Side-chain substitutions in a minibinder against ribosomal RNA small subunit methyltransferase H

Target, bacterial ribosomal RNA small subunit methyltransferase H: MGEWKGGEITEHIPVLLDEVISFLHPEQKGTYLDCTIGAGGHSREILERIVPGGSLVGIDQDKEMLNLAEKRLKNYGKNLKLIQSDFAHISEIFKKGERFNGILYDLGLCFFQIRQGERGFSFSVDGPLDMRFNQKQELTAFELINKASPEEIRRILRDYGEEYYADRIVSAIIRERKLSPIRTTLQLEKIVFRAVPGKRKRIHPATKTFQALRIAVNKELESLAKTLPEAIKLLRKKGRVAVISFHSLEDRLVKTTFRKFEKSKLIKVITPSPVVATQMERCINPLSRSAKLRVAEKE

Starting design, an 84-residue minibinder: SFIDLVREVMREYPPPPELRAQFEQLLRNIQAYRRELKTNPGEARRIKRQILMHKNYIRKILLDYYRENYGEQLEGIRRRLYAN

A model of the two together, with the target as the first chain:
């Protein structure tokens, strides 16, 4: 991780950190689960408040993120356990009756993932069309873009990107891939940029396309739909689940799931309206601008 | 120190009250950090992170204001605000 030692500005600052800590209210002797530990930003603050008697389990699909978390959190040794897994499997991982005082989801990309061009998550650094969280899976963004039918790509862009110009983008992708395979994030960005009409936008024209492909490659919404009910079952009485979403599809899924379980009287919704970042945080950290925090408490 | 530099810049190039209020809040947070440092390290750590974020926020809003209102002096002001 030589590239990650740039160090001159700041460490990655976790989105909505103070809000997460306030709502989860970590206590000594408590047990916590971070289903998206990433580089360990939120988990470090939780661990600081629960040691020496408490414990935290951290999960991530991405081995490189787990390596960063292990390095960052090495001083918490016996109070921390890291697991490489998709959070869709938490009921299987914790089948022996483990329960938690707090569970955290920070959905979306970590700053470090965005900066690694070879991972292909972003067009800001050119790289291969990959986008896999788990690098051992077969499906990549390259295969979707070059081998999926026009109908499938259109469905991905509309359903996962909410892309109004999906038809134009699909036509451009099909035309270009007939000439030669589309191999890199920058190539795809240019194809999308040219296909999207109109003047300059507040959001880069390719943003929704890259989001949609990432969701499709990693089955992100399916995993979220499966994990949220399981997380609620894994909460102790009065335990809380906190979810940070970064786009409307994630937020809608969290909102509807929490409403369903509240109607069944299994949880109480603590945040009827989502918590957003302060003006100060949004100004400093662009990643926080779309963030929405929702919290529920087990009855 | 950052505090002294900002105070000097604001004295020479007075900003609106809202921006001055942000600086006053930063001063209160620094005092809170000092109070918590020895007895509540978790809270002190949180406040220190807020201070860092707040310093960056103050730099940004002051430079935006000065770009609009003191364009010819902007480069000098910029160097002073980022000196440390």
């Amino acid at each position: 991780m030589g590239e990650w030692k740039g160090g001159e500005i700041t460490e990655h600052i976790p989105v909505l950190l103070d809000e997460v800590i306030s709502f989860l209210h970590p206590e000594q002797k408590g047990t916590y689960l971070d289903c998206t530990i990433g580089a360990g930003g939120h988990s470090r603050e939780i661990l600081e408040r629960i040691v020496p008697g408490g414990s935290l389990v951290g999960i991530d699909q991405d081995k490189e993120m787990l390596n960063l978390a292990e390095k960052r959190l090495k001083n918490y040794g016996k109070n921390l356990k890291l697991i490489q897994s998709d959070f869709a499997h938490i009921s299987e991982i914790f089948k022996k009756g483990e329960r938690f005082n707090g569970i955290l989801y920070d959905l979306g990309l970590c700053f470090f993932q965005i900066r690694q061009g070879e991972r292909g998550f972003s067009f800001s650094v050119d790289g291969p069309l990959d986008m896999r969280f788990n690098q051992k899976q077969e499906l990549t963004a390259f295969e979707l873009i070059n081998k999926a039918s026009p109908e499938e790509i259109r469905r991905i862009l509309r359903d996962y990107g909410e892309e109004y110009y999906a038809d134009r983008i699909v036509s451009a992708i099909i035309r270009e891939r007939k000439l030669s395979p589309i191999r890199t994030t920058l190539q795809l960005e240019k194809i999308v940029f040219r296909a999207v009409p109109g003047k300059r936008k507040r959001i880069h024209p390719a943003t929704k396309t890259f989001q949609a492909l990432r969701i499709a490659v990693n089955k992100e919404l399916e995993s979220l739909a499966k994990t949220l009910p399981e997380a609620i079952k894994l909460l102790r009485k009065k335990g809380r689940v906190a979810v940070i979403s970064f786009h409307s599809l994630e937020d809608r899924l969290v909102k509807t799931t929490f409403r369903k379980f509240e109607k069944s009287k299994l949880i109480k919704v603590i945040t009827p309206s989502p918590v957003v970042a302060t003006q100060m945080e949004r100004c400093i950290n662009p990643l926080s601008r779309s963030a929405k925090l929702r919290v529920a408490e087990k009855e | 120190s950052f505090i002294d530099l900002v105070r000097e810049v604001m004295r020479e190039y007075p900003p609106p009250p809202e921006l001055r209020a942000q600086f006053e809040q930063l001063l209160r947070n620094i005092q809170a950090y000092r109070r918590e440092l020895k007895t509540n390290p978790g809270e002190a750590r949180r406040i220190k992170r807020q201070i860092l974020m707040h310093k960056n926020y103050i730099r940004k809003i002051l430079l935006d204001y000065y770009r609009e209102n003191y364009g010819e002096q902007l480069e000098g002001i910029r160097r002073r605000l980022y000196a440390n």

The target site is mostly helical. One part is charged, with acidic D18, E45 and E48 alongside basic R44 and R49. Another is largely nonpolar and includes I13, M280, C283 and I284. All structures and binding effects here are computed, and none of the binders has been made or assayed.

The starting binder meets this site with its third helix. Binder R45 and R49 form salt bridges with target E45, while binder R46 and Q50 engage target D18. Further along, binder M53, H54, N56, Y57 and K60 lie against the nonpolar patch. Every substitution below is in the binder, and each step is built on and compared with the running best.

Step 1. N56->E replaces an asparagine in the third helix that rests against target I284. The variant is expected to be a stronger binder and becomes the running best. E56 keeps the contact with target I284 and also reaches target W4. No salt bridge appears, so the gain probably owes more to the longer side chain than to its charge.

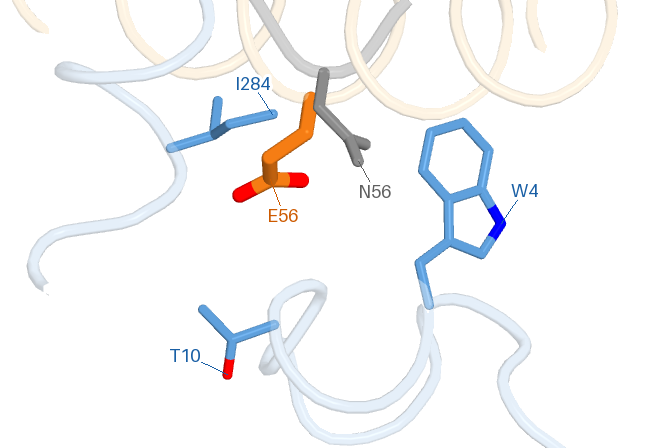
N56->E near target W4, T10 and I284, with the old side chain in gray, the new one in orange and target residues in blue. Each close-up shows one of several predicted models, with close polar atoms joined by dashes; the text counts only contacts that most of the models share.

Step 2. M53->V, K55->R and E56->D are made together. M53 sits among target I13, M280, E281 and I284, E56 touches target W4 and I284, and K55 has no lasting contact. The combination is computed to be highly unfavorable and is dropped. The variant cannot be placed reliably on the target, so its contacts are unknown. Shortening two side chains that meet I284 may leave the patch poorly covered, and both valine and aspartate are weaker helix formers than the residues they replace.

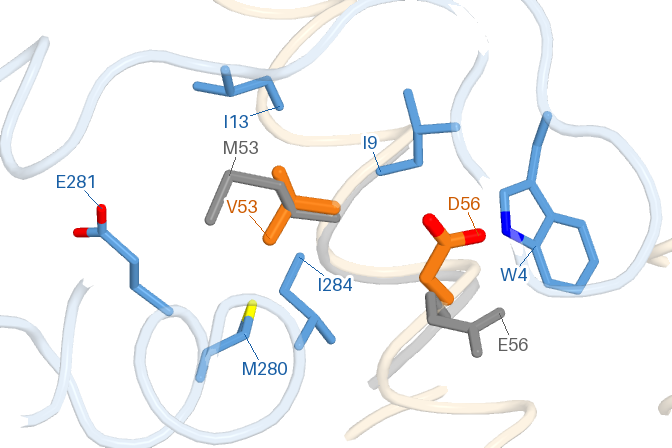
M53->V and E56->D with target W4, I9, I13, M280, E281 and I284.

Step 3. E56->M changes the glutamate lying against target W4 and I284, while P15->V in a loop and Y82->M in the fourth helix change residues with no stable target contact. The set is predicted to boost binding greatly, and all three substitutions are carried forward. M56 rests on target I284, and V15 and M82 remain off the interface. Elsewhere, binder E43 gains a salt bridge with target R49, binder R46 loses its bridge to target D18, and binder M53 leaves target M280. Binder R45 and R46 also come near the like charges of target R44 and R49, respectively. A flexible nonpolar chain plausibly suits I284 better than a carboxylate does, although this step does not isolate M56.

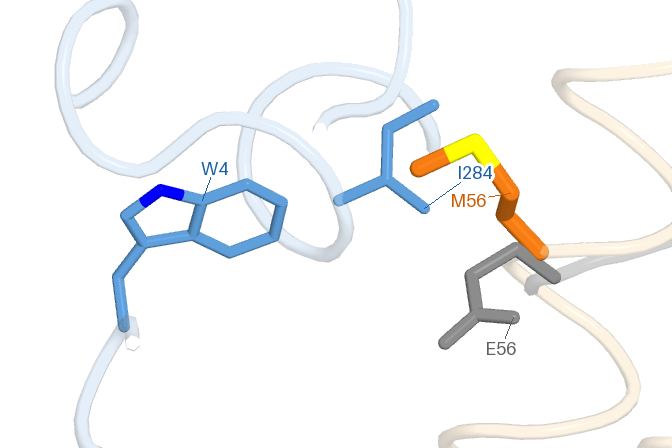
E56->M beside target W4 and I284.

Step 4. Q50->K alters a glutamine that hydrogen-bonds to target D18, and R67->N and G71->P alter residues that do not engage the target. The result is computed to be favorable, and the running best takes on all three. K50 forms a salt bridge with target D18, while binder R49 loses its bridge to target E45. Since N67 and P71 find no target partner, the new charge pair is the likeliest source of the gain.

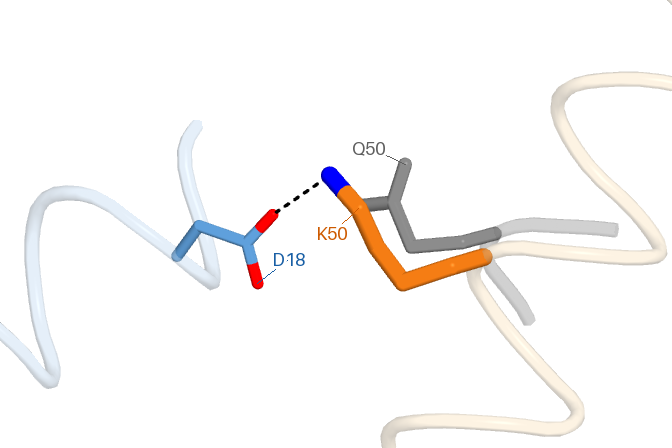
Q50->K beside target D18.

Step 5. This step combines E43->D, K50->E and K60->R. Binder E43 pairs with target R49, K50 pairs with target D18, and K60 leans on target C283. A much weaker binder is expected, and the running best stands. No dependable binding arrangement emerges. The charge reversal at position 50 is the main suspect, because it would set one carboxylate against another at D18, but the other changes may contribute.

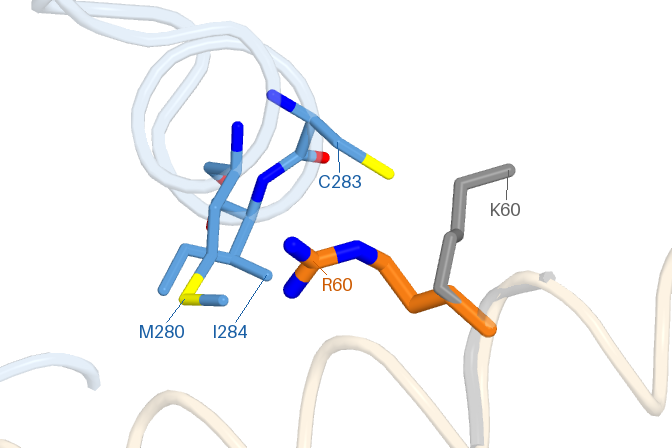
K60->R, overlaid on the earlier design's pose, with target M280, C283 and I284.

Step 6. The substitutions are E43->K, R45->A and H54->F. E43 bridges to target R49, and H54 touches target M280. R45 bridges to target E48 while lying against the like-charged target R44. Together the changes are predicted to diminish binding sharply, and none is kept. K43 has no lasting contact, A45 only grazes target E48, and F54 still touches target M280. Binder R49 regains its bridge to target E45, which apparently does not make up for the charge pairs lost at positions 43 and 45.

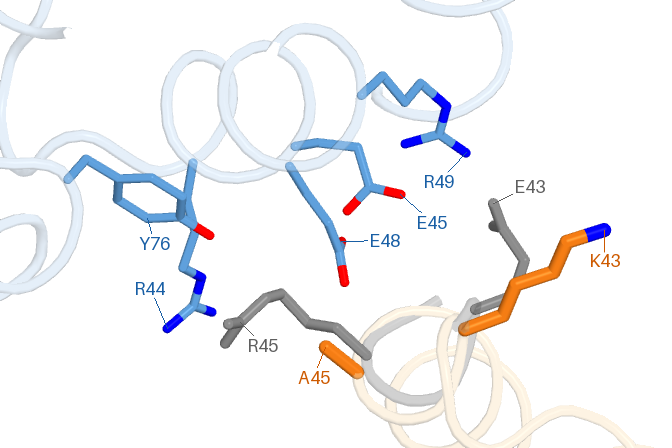
R45->A and E43->K with target R44, E45, E48, R49 and Y76.

Step 7. K50->G, on its own, removes the lysine paired with target D18. The change is computed to be unfavorable, so K50 stays. G50 makes no stable contact, and the neighboring pairs rearrange: binder R49 picks up target E45, and binder R45 loses its bridge to target E48. This supports a contribution from the lysine's salt bridge, though glycine may also loosen the helix.

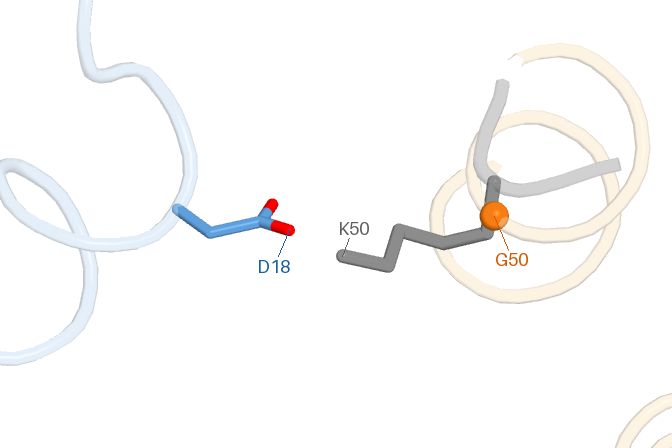
K50->G beside target D18.

Step 8. Y57->R replaces a tyrosine that lies across target M280, C283 and I284. With this single change the design is expected to be a far weaker binder, and it is set aside. The variant has no well-defined position on the target. A broad aromatic ring probably covers these nonpolar side chains in a way that a flexible, charged arginine cannot.

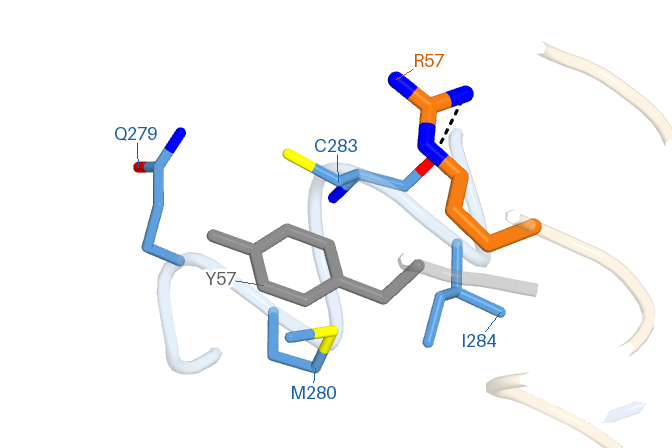
Y57->R with target Q279, M280, C283 and I284.

Step 9. R45->K, K50->R and Y57->H are applied at once. R45 contacts target R44 and E48, K50 pairs with target D18, and Y57 covers target M280, C283 and I284. The trio is computed to be strongly unfavorable and is not retained. The bound arrangement is too uncertain to yield contacts. Both basic swaps preserve charge while altering reach, and histidine offers a smaller, more polar ring. The loss of tyrosine would fit step 8, but the effects cannot be separated.

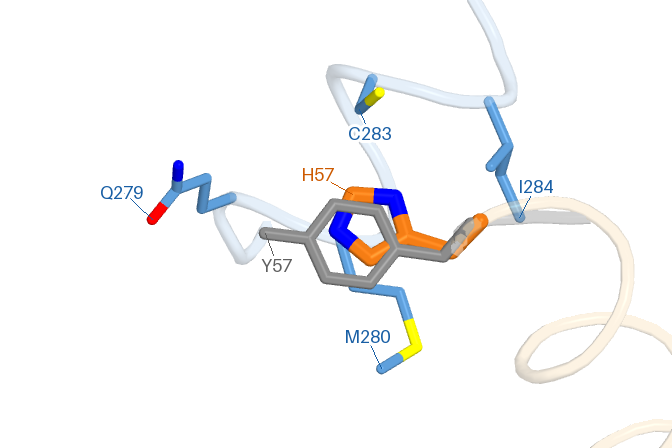
Y57->H, overlaid on the earlier design's pose, with target Q279, M280, C283 and I284.

Step 10. R46->H, K50->R and M53->F act on an arginine close to the like charge of target R49, the lysine paired with target D18, and a methionine against target I13 and I284. They are predicted to diminish binding substantially, leaving the running best unchanged. R50 still bridges to target D18, F53 still meets target I13 and I284, and H46 brushes target D18 and R49. These contacts do not explain the loss. One possibility is that a rigid ring fits poorly where methionine can bend.

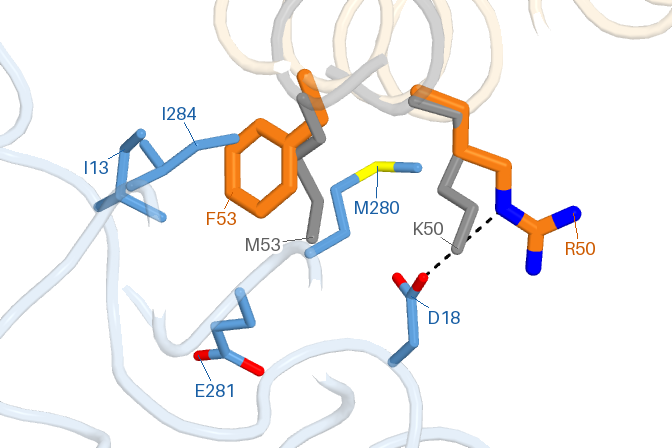
M53->F and K50->R with target I13, D18, M280, E281 and I284.

Step 11. R49->E comes with M53->Y and M56->L. Binder R49 lies on target L17 and, in the running best, forms a salt bridge with target D18. M53 touches target I13 and I284, and M56 also touches I284. The variant is expected to be a much weaker binder and is discarded. It cannot be positioned with any certainty. Glutamate at binder position 49 would probably repel target D18 and E45, and a ring at 53 may again be a poor fit. The effect of leucine alone is unknown.

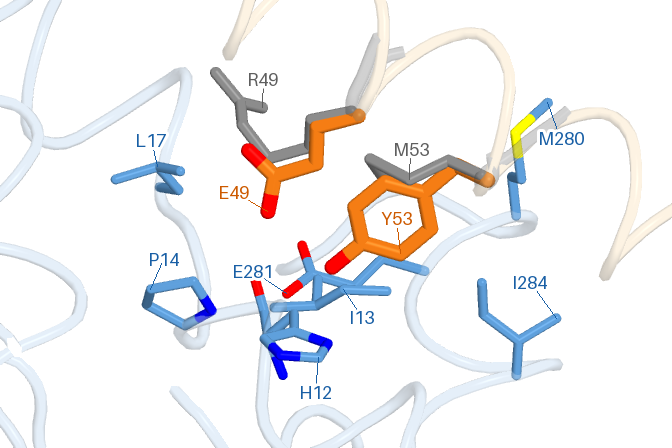
M53->Y and R49->E with target residues including I13, L17, M280 and I284.

Step 12. E43->D, R45->L and K60->L change the partner of target R49, the arginine beside target R44 and E48, and the lysine on target C283. This set is computed to be unfavorable and is not adopted. D43 preserves the salt bridge, and L45 lies against target R44, E45 and E48. L60 meets target W4 and I284 instead of C283, and binder M56 gains a contact with target I9. The added packing may fail to compensate because leucine sits among charged residues and cannot pair with E48.

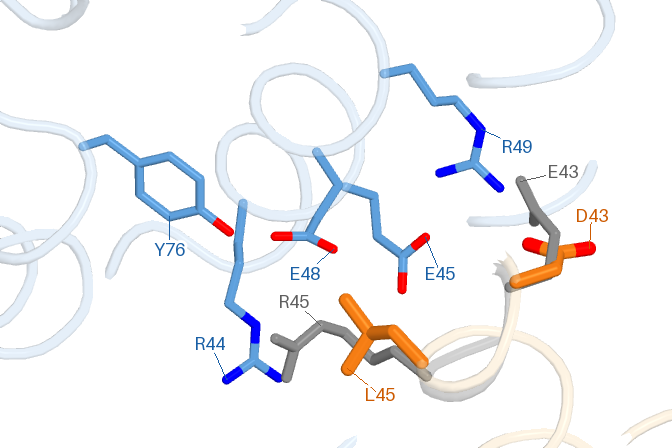
R45->L and E43->D with target R44, E45, E48, R49 and Y76.

Step 13. G42->K adds a long basic side chain at a loop glycine that only skims target E48. The substitution is predicted to diminish binding greatly, and glycine is kept. K42 presses against target E48 and R49, and the binder shifts on the target. Binder E43 loses its bridge to target R49, R45 no longer rests on target R44, and R46 moves away from target R49. Binder R49 gains a bridge to target E45, and M53 reaches target E281. The loop may lack room for a lysine, particularly beside a target arginine, or may depend on the backbone freedom of glycine.

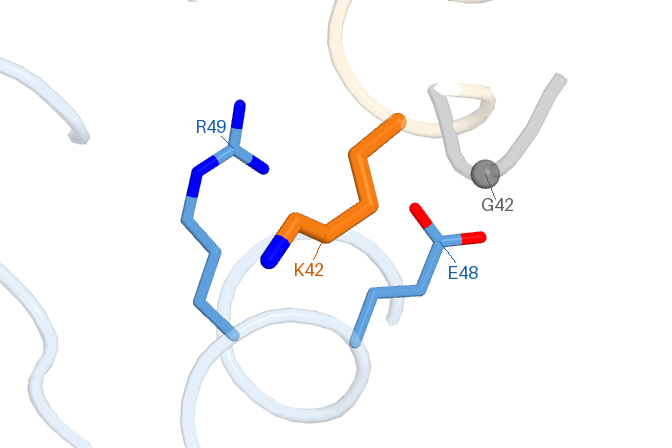
G42->K with target E48 and R49, the old binder overlaid on the new pose.

Step 14. R45->Q, R49->P and Y57->R all fall in the third helix. R45 contacts target R44 and E48, binder R49 contacts target L17 and D18, and Y57 spans target M280, C283 and I284. A far weaker binder is expected, so the running best holds. No trustworthy bound structure is obtained. Y57->R had a similar effect alone in step 8, and here proline probably also disrupts the helix, while two positive partners for the target's acids are removed.

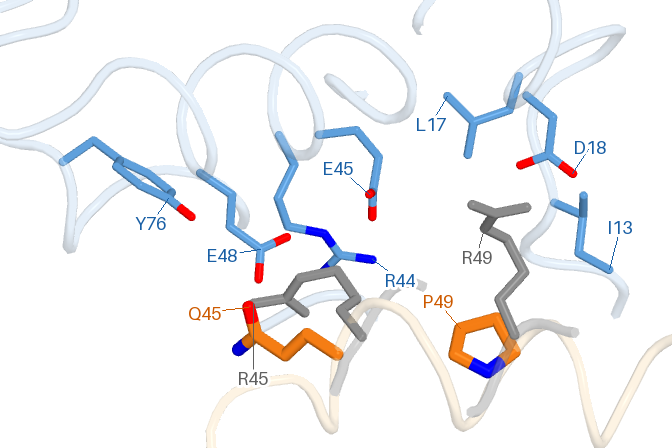
R45->Q and R49->P, overlaid on the earlier design's pose, with target residues including L17, D18, R44, E45 and E48.

Step 15. R49->L, Y57->V and K60->V put aliphatic side chains in place of the arginine on target L17 and D18, the tyrosine on target M280, C283 and I284, and the lysine on target C283. The combination is computed to be very unfavorable and is left behind. Its placement on the target is unresolved. Nonpolar character alone seems insufficient, since leucine cannot pair with D18 and valine covers much less surface than tyrosine.

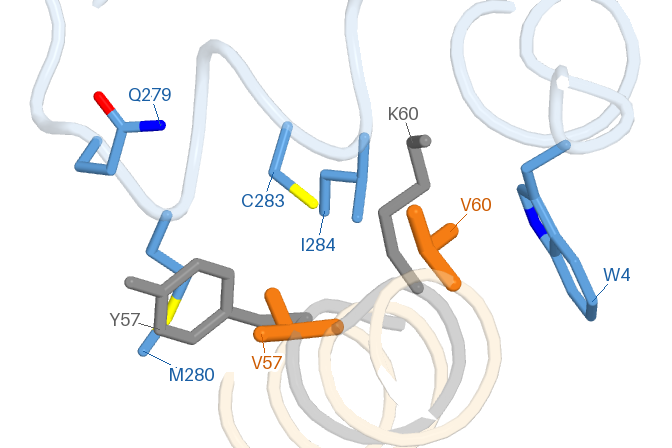
Y57->V and K60->V with target W4, Q279, M280, C283 and I284.

Step 16. E72->G removes a glutamate in the fourth helix that has no regular contact with the target. Binding is predicted to stay about the same, and the running best is retained. G72 is likewise out of contact, which probably explains why the change matters so little.

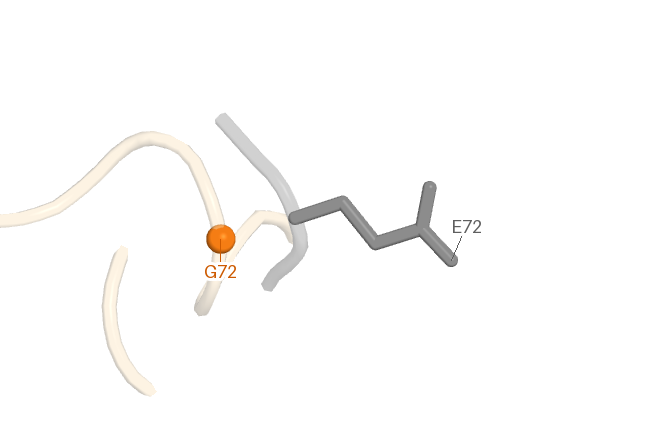
E72->G, with no target residue near enough to be drawn.

The best design overall is the one from step 4, which is expected to be a much stronger binder than the start and has a confidently predicted interface. It carries P15->V, Q50->K, N56->M (by way of glutamate), R67->N, G71->P and Y82->M.

Final design: SFIDLVREVMREYPVPPELRAQFEQLLRNIQAYRRELKTNPGEARRIKRKILMHKMYIRKILLDYYNENYPEQLEGIRRRLMAN

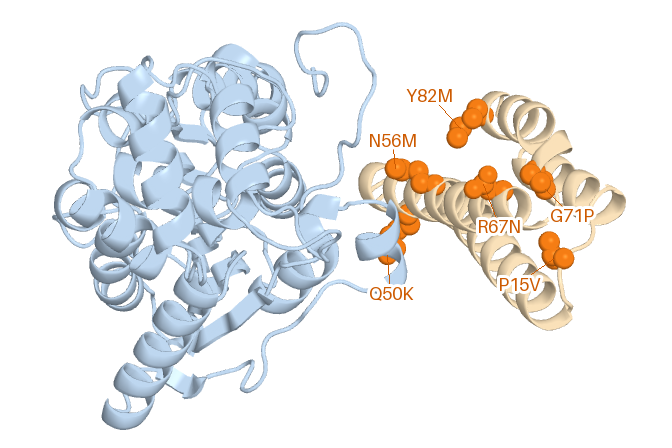
The final complex, with the target in pale blue, the binder in pale orange and side chains that differ from the start as orange spheres.

Against this target, the predictions favor a helix that covers the nonpolar patch with one stretch and matches charges with another. On the patch, they favor tyrosine at binder position 57, across target M280, C283 and I284. They also favor long, flexible, nonpolar side chains at 53 and 56, here methionines, although that evidence comes from combined changes. Binder H54 and K60 add contacts with target M280 and C283, but neither is varied alone.

In the charged region, the predictions favor lysine at binder position 50, facing target D18. Combined changes also point to arginine at binder 49 for target L17 and D18, arginine at 45 for target E48, and an acidic residue at 43 for target R49. They disfavor arginine at 57, glycine at 50 and lysine in place of the loop glycine at 42. With less certainty, they also disfavor reversing the paired charges, putting valine or an aromatic ring at 53, placing proline in the contact helix, and trading salt bridges for nonpolar packing.